The target is a lipase from Campylobacterales, possibly just one domain of it.

Target sequence: MEDIRICYMGDSFVKGIGDPNKLGWAGRLSYISQNSERNITNYNLGVRGDTSADILARWESEAKVRLPHFSINCVVFSFGVNDTIVENGIARVAIAQSMKNLRDILGVAKVKYNTLMIGPPPIDDERQNISIKSYDEAYASVCNMLGVNYLSIFDKLINDEVWMEEVRNNDHAHPRENGYDILSQYIYDWSGWWFA

Starting nanobody, numbered sequentially along its chain: QVQLVESGGGLVRPGGSLRLSCAASGSISSIDILGWYRQAPGKQRELVARITSDGITRYADSVKGRFTISRDNAKNAVYLQMNSLKPEDTAVYYCNAKLFMTRIYQYWGQGTQVTVSS

Predicted starting complex, target first:
């Protein structure tokens, strides 16, 4: 029985806000990834409202206490929507700084742990979605340069009627149980996912 | 170091069948997951089927009922029987292996072309 420990680092989407089952995509993904040969410890470390800067500040210390050297240790990052929020005409974290934050996170994480990055999802806001897609593309470039597997989810989900309808009918940002199920299955089928 | 070599691709008419094979070689103690992925031009690489060492399978929805994955643990080989082929199945098919050690290692084959056309 393999001892696998996964820290899911990110924002409200990692936490699974909107999911009545309180699992989000991280909980669902861990569940379907288990079998008789592996035991997965799931650490959902999503924090509502977190930006790339917030993740940079906390991820390493939070991972260290949860990921001992004797287990198979994994960190999955997903963030960026909150970086794109405009306050006083300026993004909370401008794209160049967001890219730098991601480089600083992944530069350390990829050396210490099995590391993946999942891109930011779309929301129900056309203007902000333009920005989110730009950050998605920038993150893909950063991950490619660092040799970290990246899954872009923006184009998949903006064209998914279930995701977009649940977001629209909830709070214009977060889906419900079916949207999180769709996202978890999309990640599970991705070649970069470790346990597919 | 693991090497994966695919074979069995080719040109086939709609409704036809093909059998893909992939043999793993190199310094192998055991392979935890063997699978097939495919990539059509302009599209992302997608799962076709995978199988664990204890025989648990998963199939993409688009191939369920038409494709069957199997493995031979003694030969470190994985097979994909593809029946009722459709033009939408046209792609380069890649063998994939994952090994869970102190780190998670992933290996890819070079790919084999499958073309389904009338």
């Amino acid at each position: 029985m393999e001892d696998i420990r996964i820290c899911y680092m990110g924002d409200s989407f990692v936490k699974g806000i909107g999911d009545p089952n309180k699992l989000g995509w991280a909980g669902r993904l861990s569940y379907i990834s288990q079998n008789s040969e592996r035991n997965i410890t799931n650490y959902n470390l999503g924090v509502r409202g977190d930006t790339s800067a917030d993740i940079l500040a906390r991820w390493e210390s939070e991972a260290k206490v949860r990921l001992p050297h004797f287990s198979i240790n994994c960190v999955v990052f997903s963030f960026g929507v909150n970086d794109t929020i405009v306050e006083n005409g300026i993004a909370r974290v401008a794209i160049a700084q967001s890219m730098k934050n991601l480089r600083d996170i992944l530069g350390v994480a990829k050396v210490k742990y099995n590391t993946l990055m999942i891109g930011p999802p779309p929301i129900d806001d056309e203007r902000q979605n333009i920005s989110i897609k730009s950050y998605d593309e920038a993150y893909a470039s950063v991950c490619n340069m660092l040799g970290v597997n990246y899954l872009s989810i923006f184009d998949k989900l903006i064209n998914d009627e279930v995701w977009m309808e649940e977001v629209r009918n909830n709070d214009h940002a977060h889906p419900r149980e079916n949207g999180y199920d769709i996202l978890s299955q999309y990640i599970y089928d991705w070649s970069g996912w470790w346990f597919a | 170091q693991v090497q994966l070599v695919e074979s069995g691709g080719g040109l086939v008419r709609p409704g036809g069948s093909l059998r893909l094979s992939c043999a793993a070689s190199g310094s192998i103690s055991s392979i935890d997951i063997l699978g097939w992925y495919r990539q059509a031009p302009g599209k992302q690489r997608e799962l076709v089927a995978r199988i664990t060492s204890d025989g648990i399978t998963r199939y993409a929805d688009s191939v369920k009922g038409r494709f069957t994955i199997s493995r031979d643990n003694a030969k470190n080989a994985v097979y994909l029987q593809m029946n009722s082929l459709k033009p939408e199945d046209t792609a380069v098919y890649y063998c994939n292996a994952k090994l869970f050690m102190t780190r998670i290692y992933q290996y890819w084959g070079q790919g084999t072309q499958v073309t389904v056309s009338s």

Every structure and outcome here comes from computer modelling: plausible, but not experimentally tested.

## Design 1: I28V and T52N

We begin with the binder's Ile28, in CDR1, which has no lasting target contact, and Thr52, in CDR2, which grazes the target's Asn35.

This design outperforms the start in silico and becomes the current lead. Val28 remains uninvolved, while Asn52 hydrogen-bonds to the backbone of the target's last residue, Ala196. That bond is the likelier explanation, though the swaps arrive together.

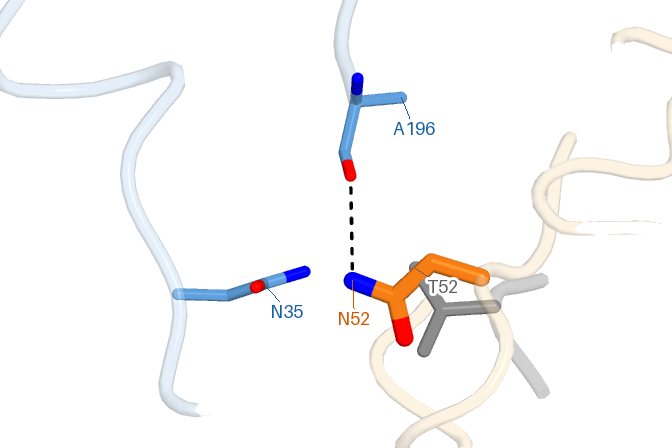
T52N near Asn35 and Ala196, with the old side chain gray, the new one orange and target residues blue. The close-ups each come from a single predicted structure, whose polar contacts are dashed; the text goes by what most predictions agree on, which may be fewer bonds.

## Design 2: D32R and R50M

In CDR1, Asp32 faces a like charge, the target's Glu2. In CDR2, Arg50 lies against the target's Tyr188 and Ala196, hydrogen-bonding to the Tyr188 backbone.

In silico, the pair badly underperforms the current lead. Arg32 gains salt bridges to the target's Glu2 and Glu37, but Met50 keeps only Ala196, and several neighboring hydrogen bonds disappear. Losing Arg50 probably outweighs the improved charge pairing.

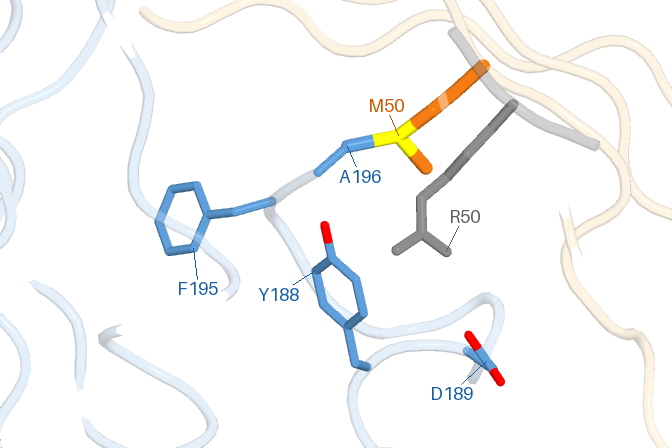
R50M beside the target's Tyr188 and Ala196.

## Design 3: R50V and D54G

Arg50 changes alongside CDR2's Asp54, which hydrogen-bonds to the target's Ser36 and touches Glu37 despite their shared charge.

The result underperforms heavily in silico, with no reliable binding arrangement. Valine and glycine plausibly lack the reach and polar groups for those bonds.

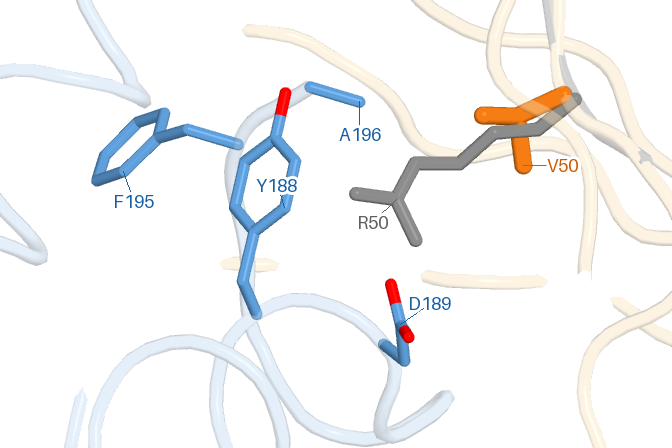
R50V overlaid on the earlier pose, near the target's Tyr188 and Ala196.

## Design 4: M101P and R103D

Now to CDR3, where Met101 brushes the target's Ile72 and Arg103 hydrogen-bonds to the target backbone at Lys110, Val111 and Tyr113.

Here we see severe underperformance in silico, and the binder's placement becomes uncertain. Aspartate cannot donate to backbone carbonyls, and proline may distort the loop; either could be responsible.

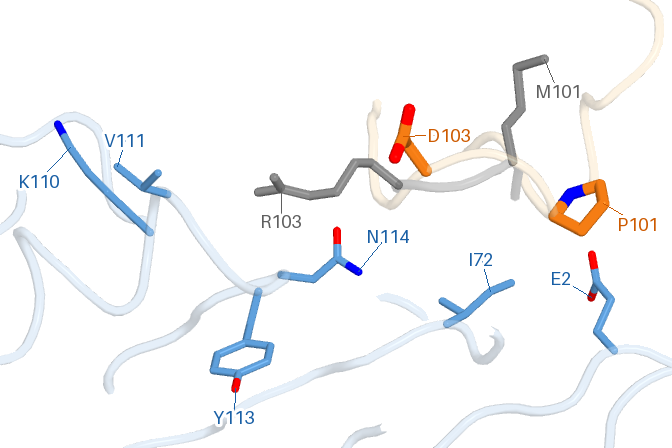
R103D and M101P overlaid on the earlier pose, near the target's Ile72, Lys110, Val111 and Tyr113.

## Design 5: R58Y and F100L

CDR2's Arg58 works along a target helix, hydrogen-bonding to Gln185, leaning on Tyr188 and salt-bridging Asp189. CDR3's Phe100 touches the target's Glu2 and Phe195.

These swaps underperform by a wide margin in silico. Both new residues keep the same partners, but Tyr58 replaces the salt bridge with a hydrogen bond, and the binder's Asn52 and Lys98 lose contacts. The missing charge is a reasonable suspect.

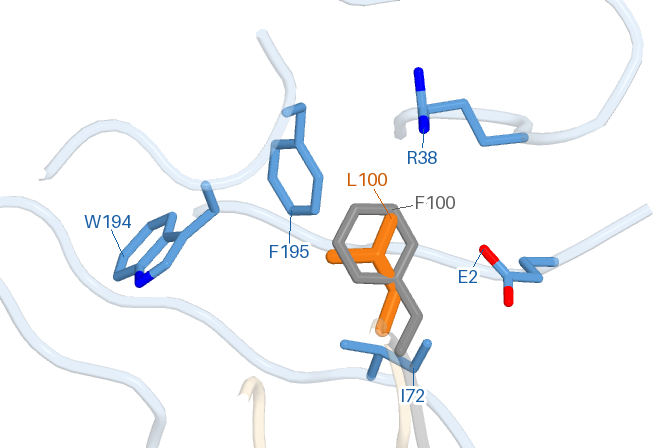
F100L beside the target's Glu2 and Phe195.

## Design 6: N52D and I104V

The binder's Asn52 holds the Ala196 backbone. Ile104, in CDR3, nestles among the target's Ile72, Asn114, Trp194 and Phe195, with a backbone hydrogen bond to Asn114.

The design strongly underperforms in silico and finds no dependable pose. Aspartate may be repelled by the target's terminal carboxylate, while valine may underfill a hydrophobic patch.

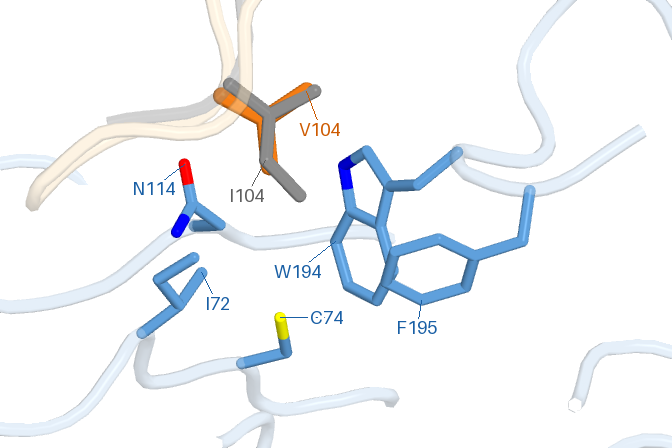
I104V among the target's Ile72, Asn114, Trp194 and Phe195.

## Design 7: R58Y and I104V

Next we combine two earlier swaps, at the binder's salt-bridging Arg58 and its nestled Ile104.

Together they underperform drastically in silico, leaving the docking unresolved. Lost charge and looser packing could both contribute.

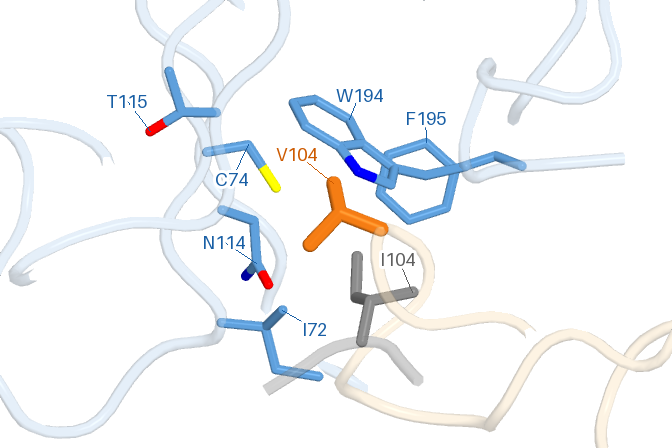
I104V overlaid on the earlier pose, near the target's Ile72, Trp194 and Phe195.

## Design 8: D54E and R103F

The binder's Asp54 bonds to the target's Ser36, and its Arg103 to the backbone around Val111.

This combination outperforms in silico, so both swaps enter the current lead. Glu54 preserves the aspartate's contacts. Phe103 trades hydrogen bonds for packing against the target's Lys112, Tyr113 and Asn114, and the binder's Thr102 gains a backbone bond to Asn114. A broad ring may suit this surface, although Glu54 could share the credit.

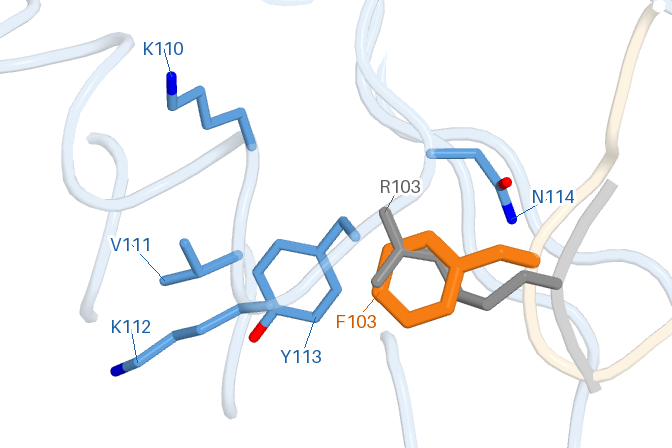
R103F beside the target's Lys112, Tyr113 and Asn114.

## Design 9: R50D and R58I

Both of these binder arginines touch the target's Tyr188, and Arg58 also pairs with Asp189.

Replacing them gives a design that greatly underperforms in silico and cannot be placed with confidence. Removing positive charges and adding an acid near the target's Asp189 probably spoils the electrostatic match.

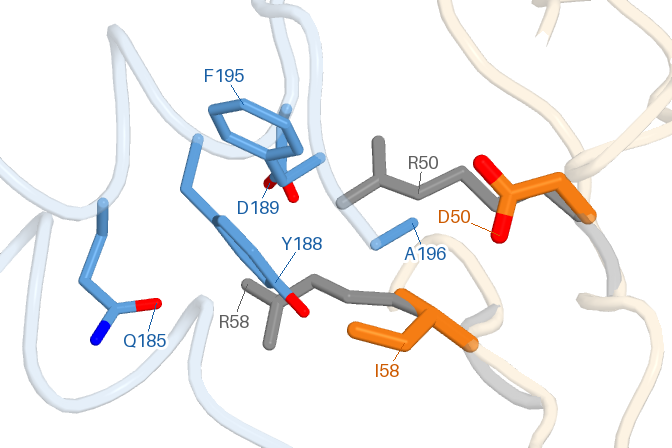
R50D and R58I overlaid on the earlier pose, near the target's Gln185, Tyr188 and Asp189.

## Design 10: R58K and F103R

Arg58, engaged with the target's Gln185, Tyr188 and Asp189, becomes lysine. Phe103, lying along the target's Lys112 to Asn114, reverts to arginine.

In silico, it underperforms the current lead substantially. Arg103 recovers its backbone bonds but gives up the ring's packing. Lys58 keeps the salt bridge yet loses Gln185, and Asn52 releases Ala196. Charge alone may therefore be insufficient at position 58, though the reversion clouds that reading.

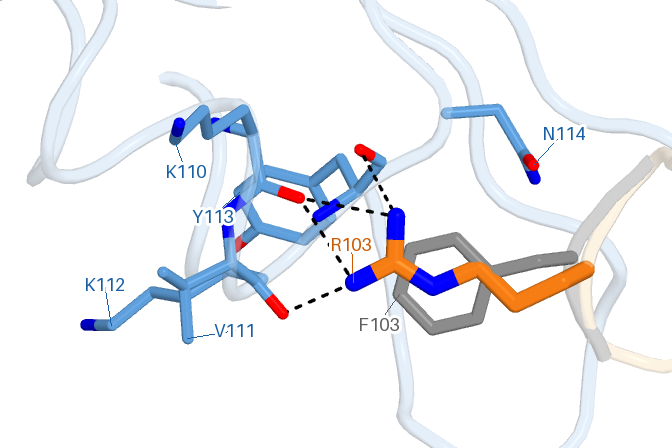
F103R near the target's Lys110, Val111 and Tyr113.

## Design 11: N52F and K98Y

Asn52, the binder's link to the Ala196 backbone, changes with CDR3's Lys98, which bonds to the target backbone at Ser191 and Trp193 and rests against Trp194.

The outcome is steep underperformance in silico, without a trustworthy complex. Bulky rings likely fit poorly where slender hydrogen-bond donors reached the backbone.

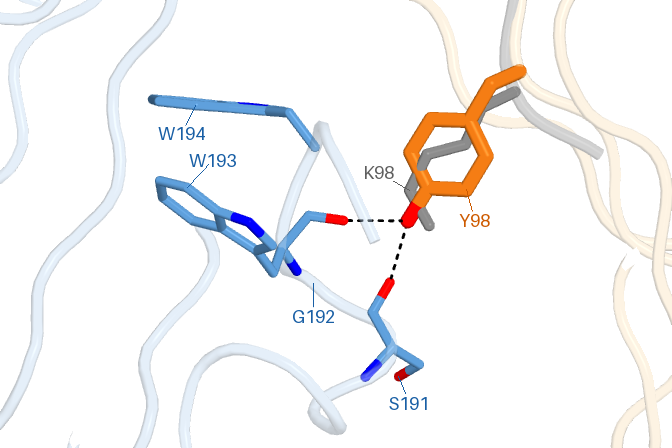
K98Y near the target's Ser191, Trp193 and Trp194.

## Design 12: N52V and F100Y

We again replace Asn52, bonded to the target's Ala196, now with a swap at Phe100, which touches the target's Glu2 and Phe195.

This one underperforms in silico. Tyr100 adds a hydrogen bond to the target's Trp194 backbone, but Val52 only skims Ala196, and Arg50 stops pressing on Tyr188. The new bond apparently cannot offset those losses.

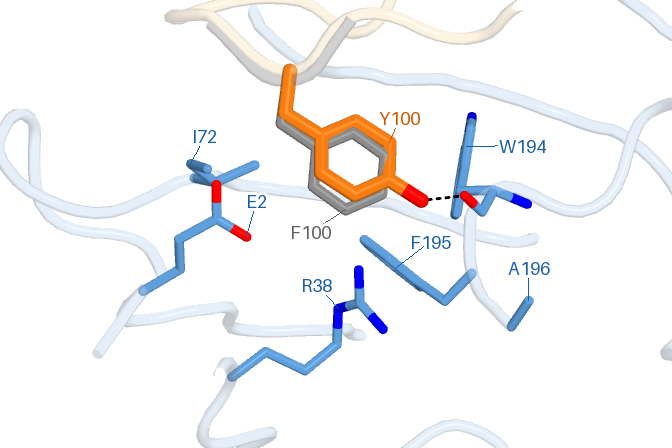
F100Y beside the target's Glu2, Trp194 and Phe195.

## Design 13: I33V and F100L

CDR1's Ile33 contacts the target's Phe195 and Ala196, while the binder's Phe100 meets Phe195 and Glu2.

The smaller side chains outperform in silico and join the current lead. Val33 retains Ala196, and Leu100 retains Phe195. The binder's Asp32 escapes Glu2 and salt-bridges the target's Arg38, while Asn52 and Glu54 gain packing. Trimming may let the loops settle closer. Since F100L also appears in design 5, the loss there more likely reflects R58Y.

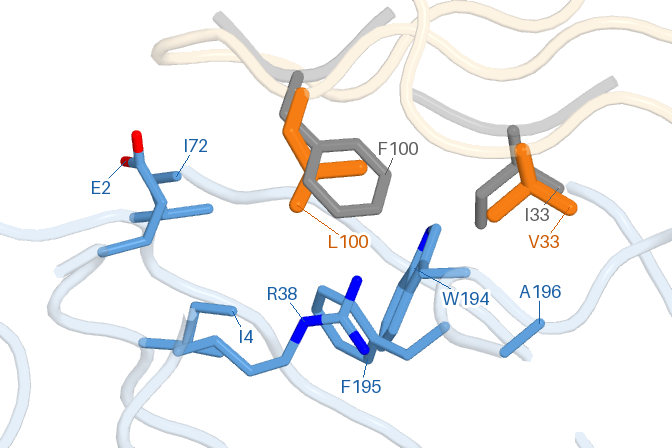
F100L and I33V near the target's Phe195 and Ala196.

## Design 14: N52Y and F103V

The binder's Asn52 now both touches and bonds to Ala196, and its Phe103 covers the target's Lys112 and Tyr113.

Against the current lead, this underperforms sharply in silico. Tyr52 bonds to the target's Tyr188 instead, Glu54 loses its bonds to Ser36 and Glu37, and Val103 just grazes Asn114. Tyrosine may displace CDR2, while valine seems too short to cover its patch.

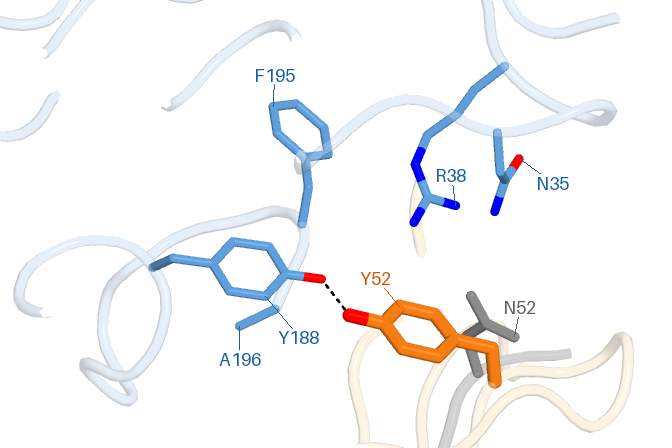
N52Y near the target's Tyr188 and Ala196.

## Design 15: R50S and K98A

Both binder residues hydrogen-bond to the target backbone, Arg50 at Tyr188 and Lys98 at Ser191 and Trp193.

Shortening them causes major underperformance in silico, and no convincing pose emerges. Presumably neither replacement can span the gap.

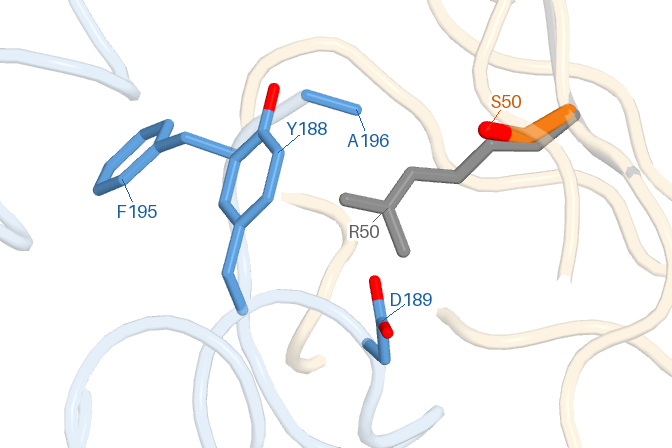
R50S overlaid on the earlier pose, near the target's Tyr188 and Ala196.

## Design 16: R50I and L100W

The binder's Arg50 spans the target's Tyr188 and Ala196, and its Leu100 rests on Phe195.

In silico, the design underperforms by a long way. Trp100 adds contact with the target's Arg38 and a bond to the Trp194 backbone. But Ile50 loses Tyr188, and Asp32's salt bridge breaks. Arginine's absence is a likely cause, perhaps compounded by crowding from tryptophan.

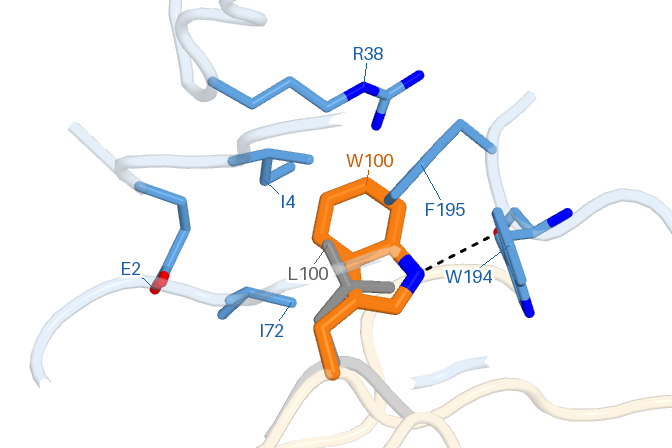
L100W near the target's Arg38, Trp194 and Phe195.

## What this target wants

Design 13 is the overall best, carrying I28V, I33V, T52N, D54E, F100L and R103F. It far outperforms the start in silico, with a confidently modelled interface.

Final sequence: QVQLVESGGGLVRPGGSLRLSCAASGSVSSIDVLGWYRQAPGKQRELVARINSEGITRYADSVKGRFTISRDNAKNAVYLQMNSLKPEDTAVYYCNAKLLMTFIYQYWGQGTQVTVSS

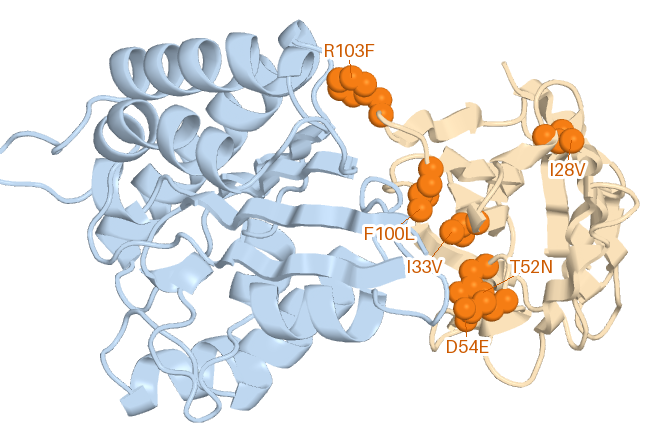
The final complex, with the target pale blue, the binder pale orange and changed side chains as orange spheres.

The predictions favor a binder that grips the target's C-terminal stretch, from Gln185 to Ala196, with hydrogen-bond donors: Arg50 for the Tyr188 backbone, Arg58 for Gln185 and Asp189, Lys98 for the Ser191 and Trp193 backbone, and Asn52 for Ala196.

Around these, they favor modest hydrophobic side chains, Val33 and Leu100, against the target's Ala196 and Phe195, with Ile104 filling the patch by Ile72 and Trp194. An aromatic ring at binder position 103 suits Lys112 and Tyr113, while the binder's acidic Asp32 and Glu54 engage Arg38 and Ser36.

They argue against replacing those donors, putting acids at binder positions 50, 52 or 103, or shrinking 103 or 104. Extra contacts from larger rings at 100 do not rescue the designs carrying them. Because every swap comes paired with another, each preference remains an inference.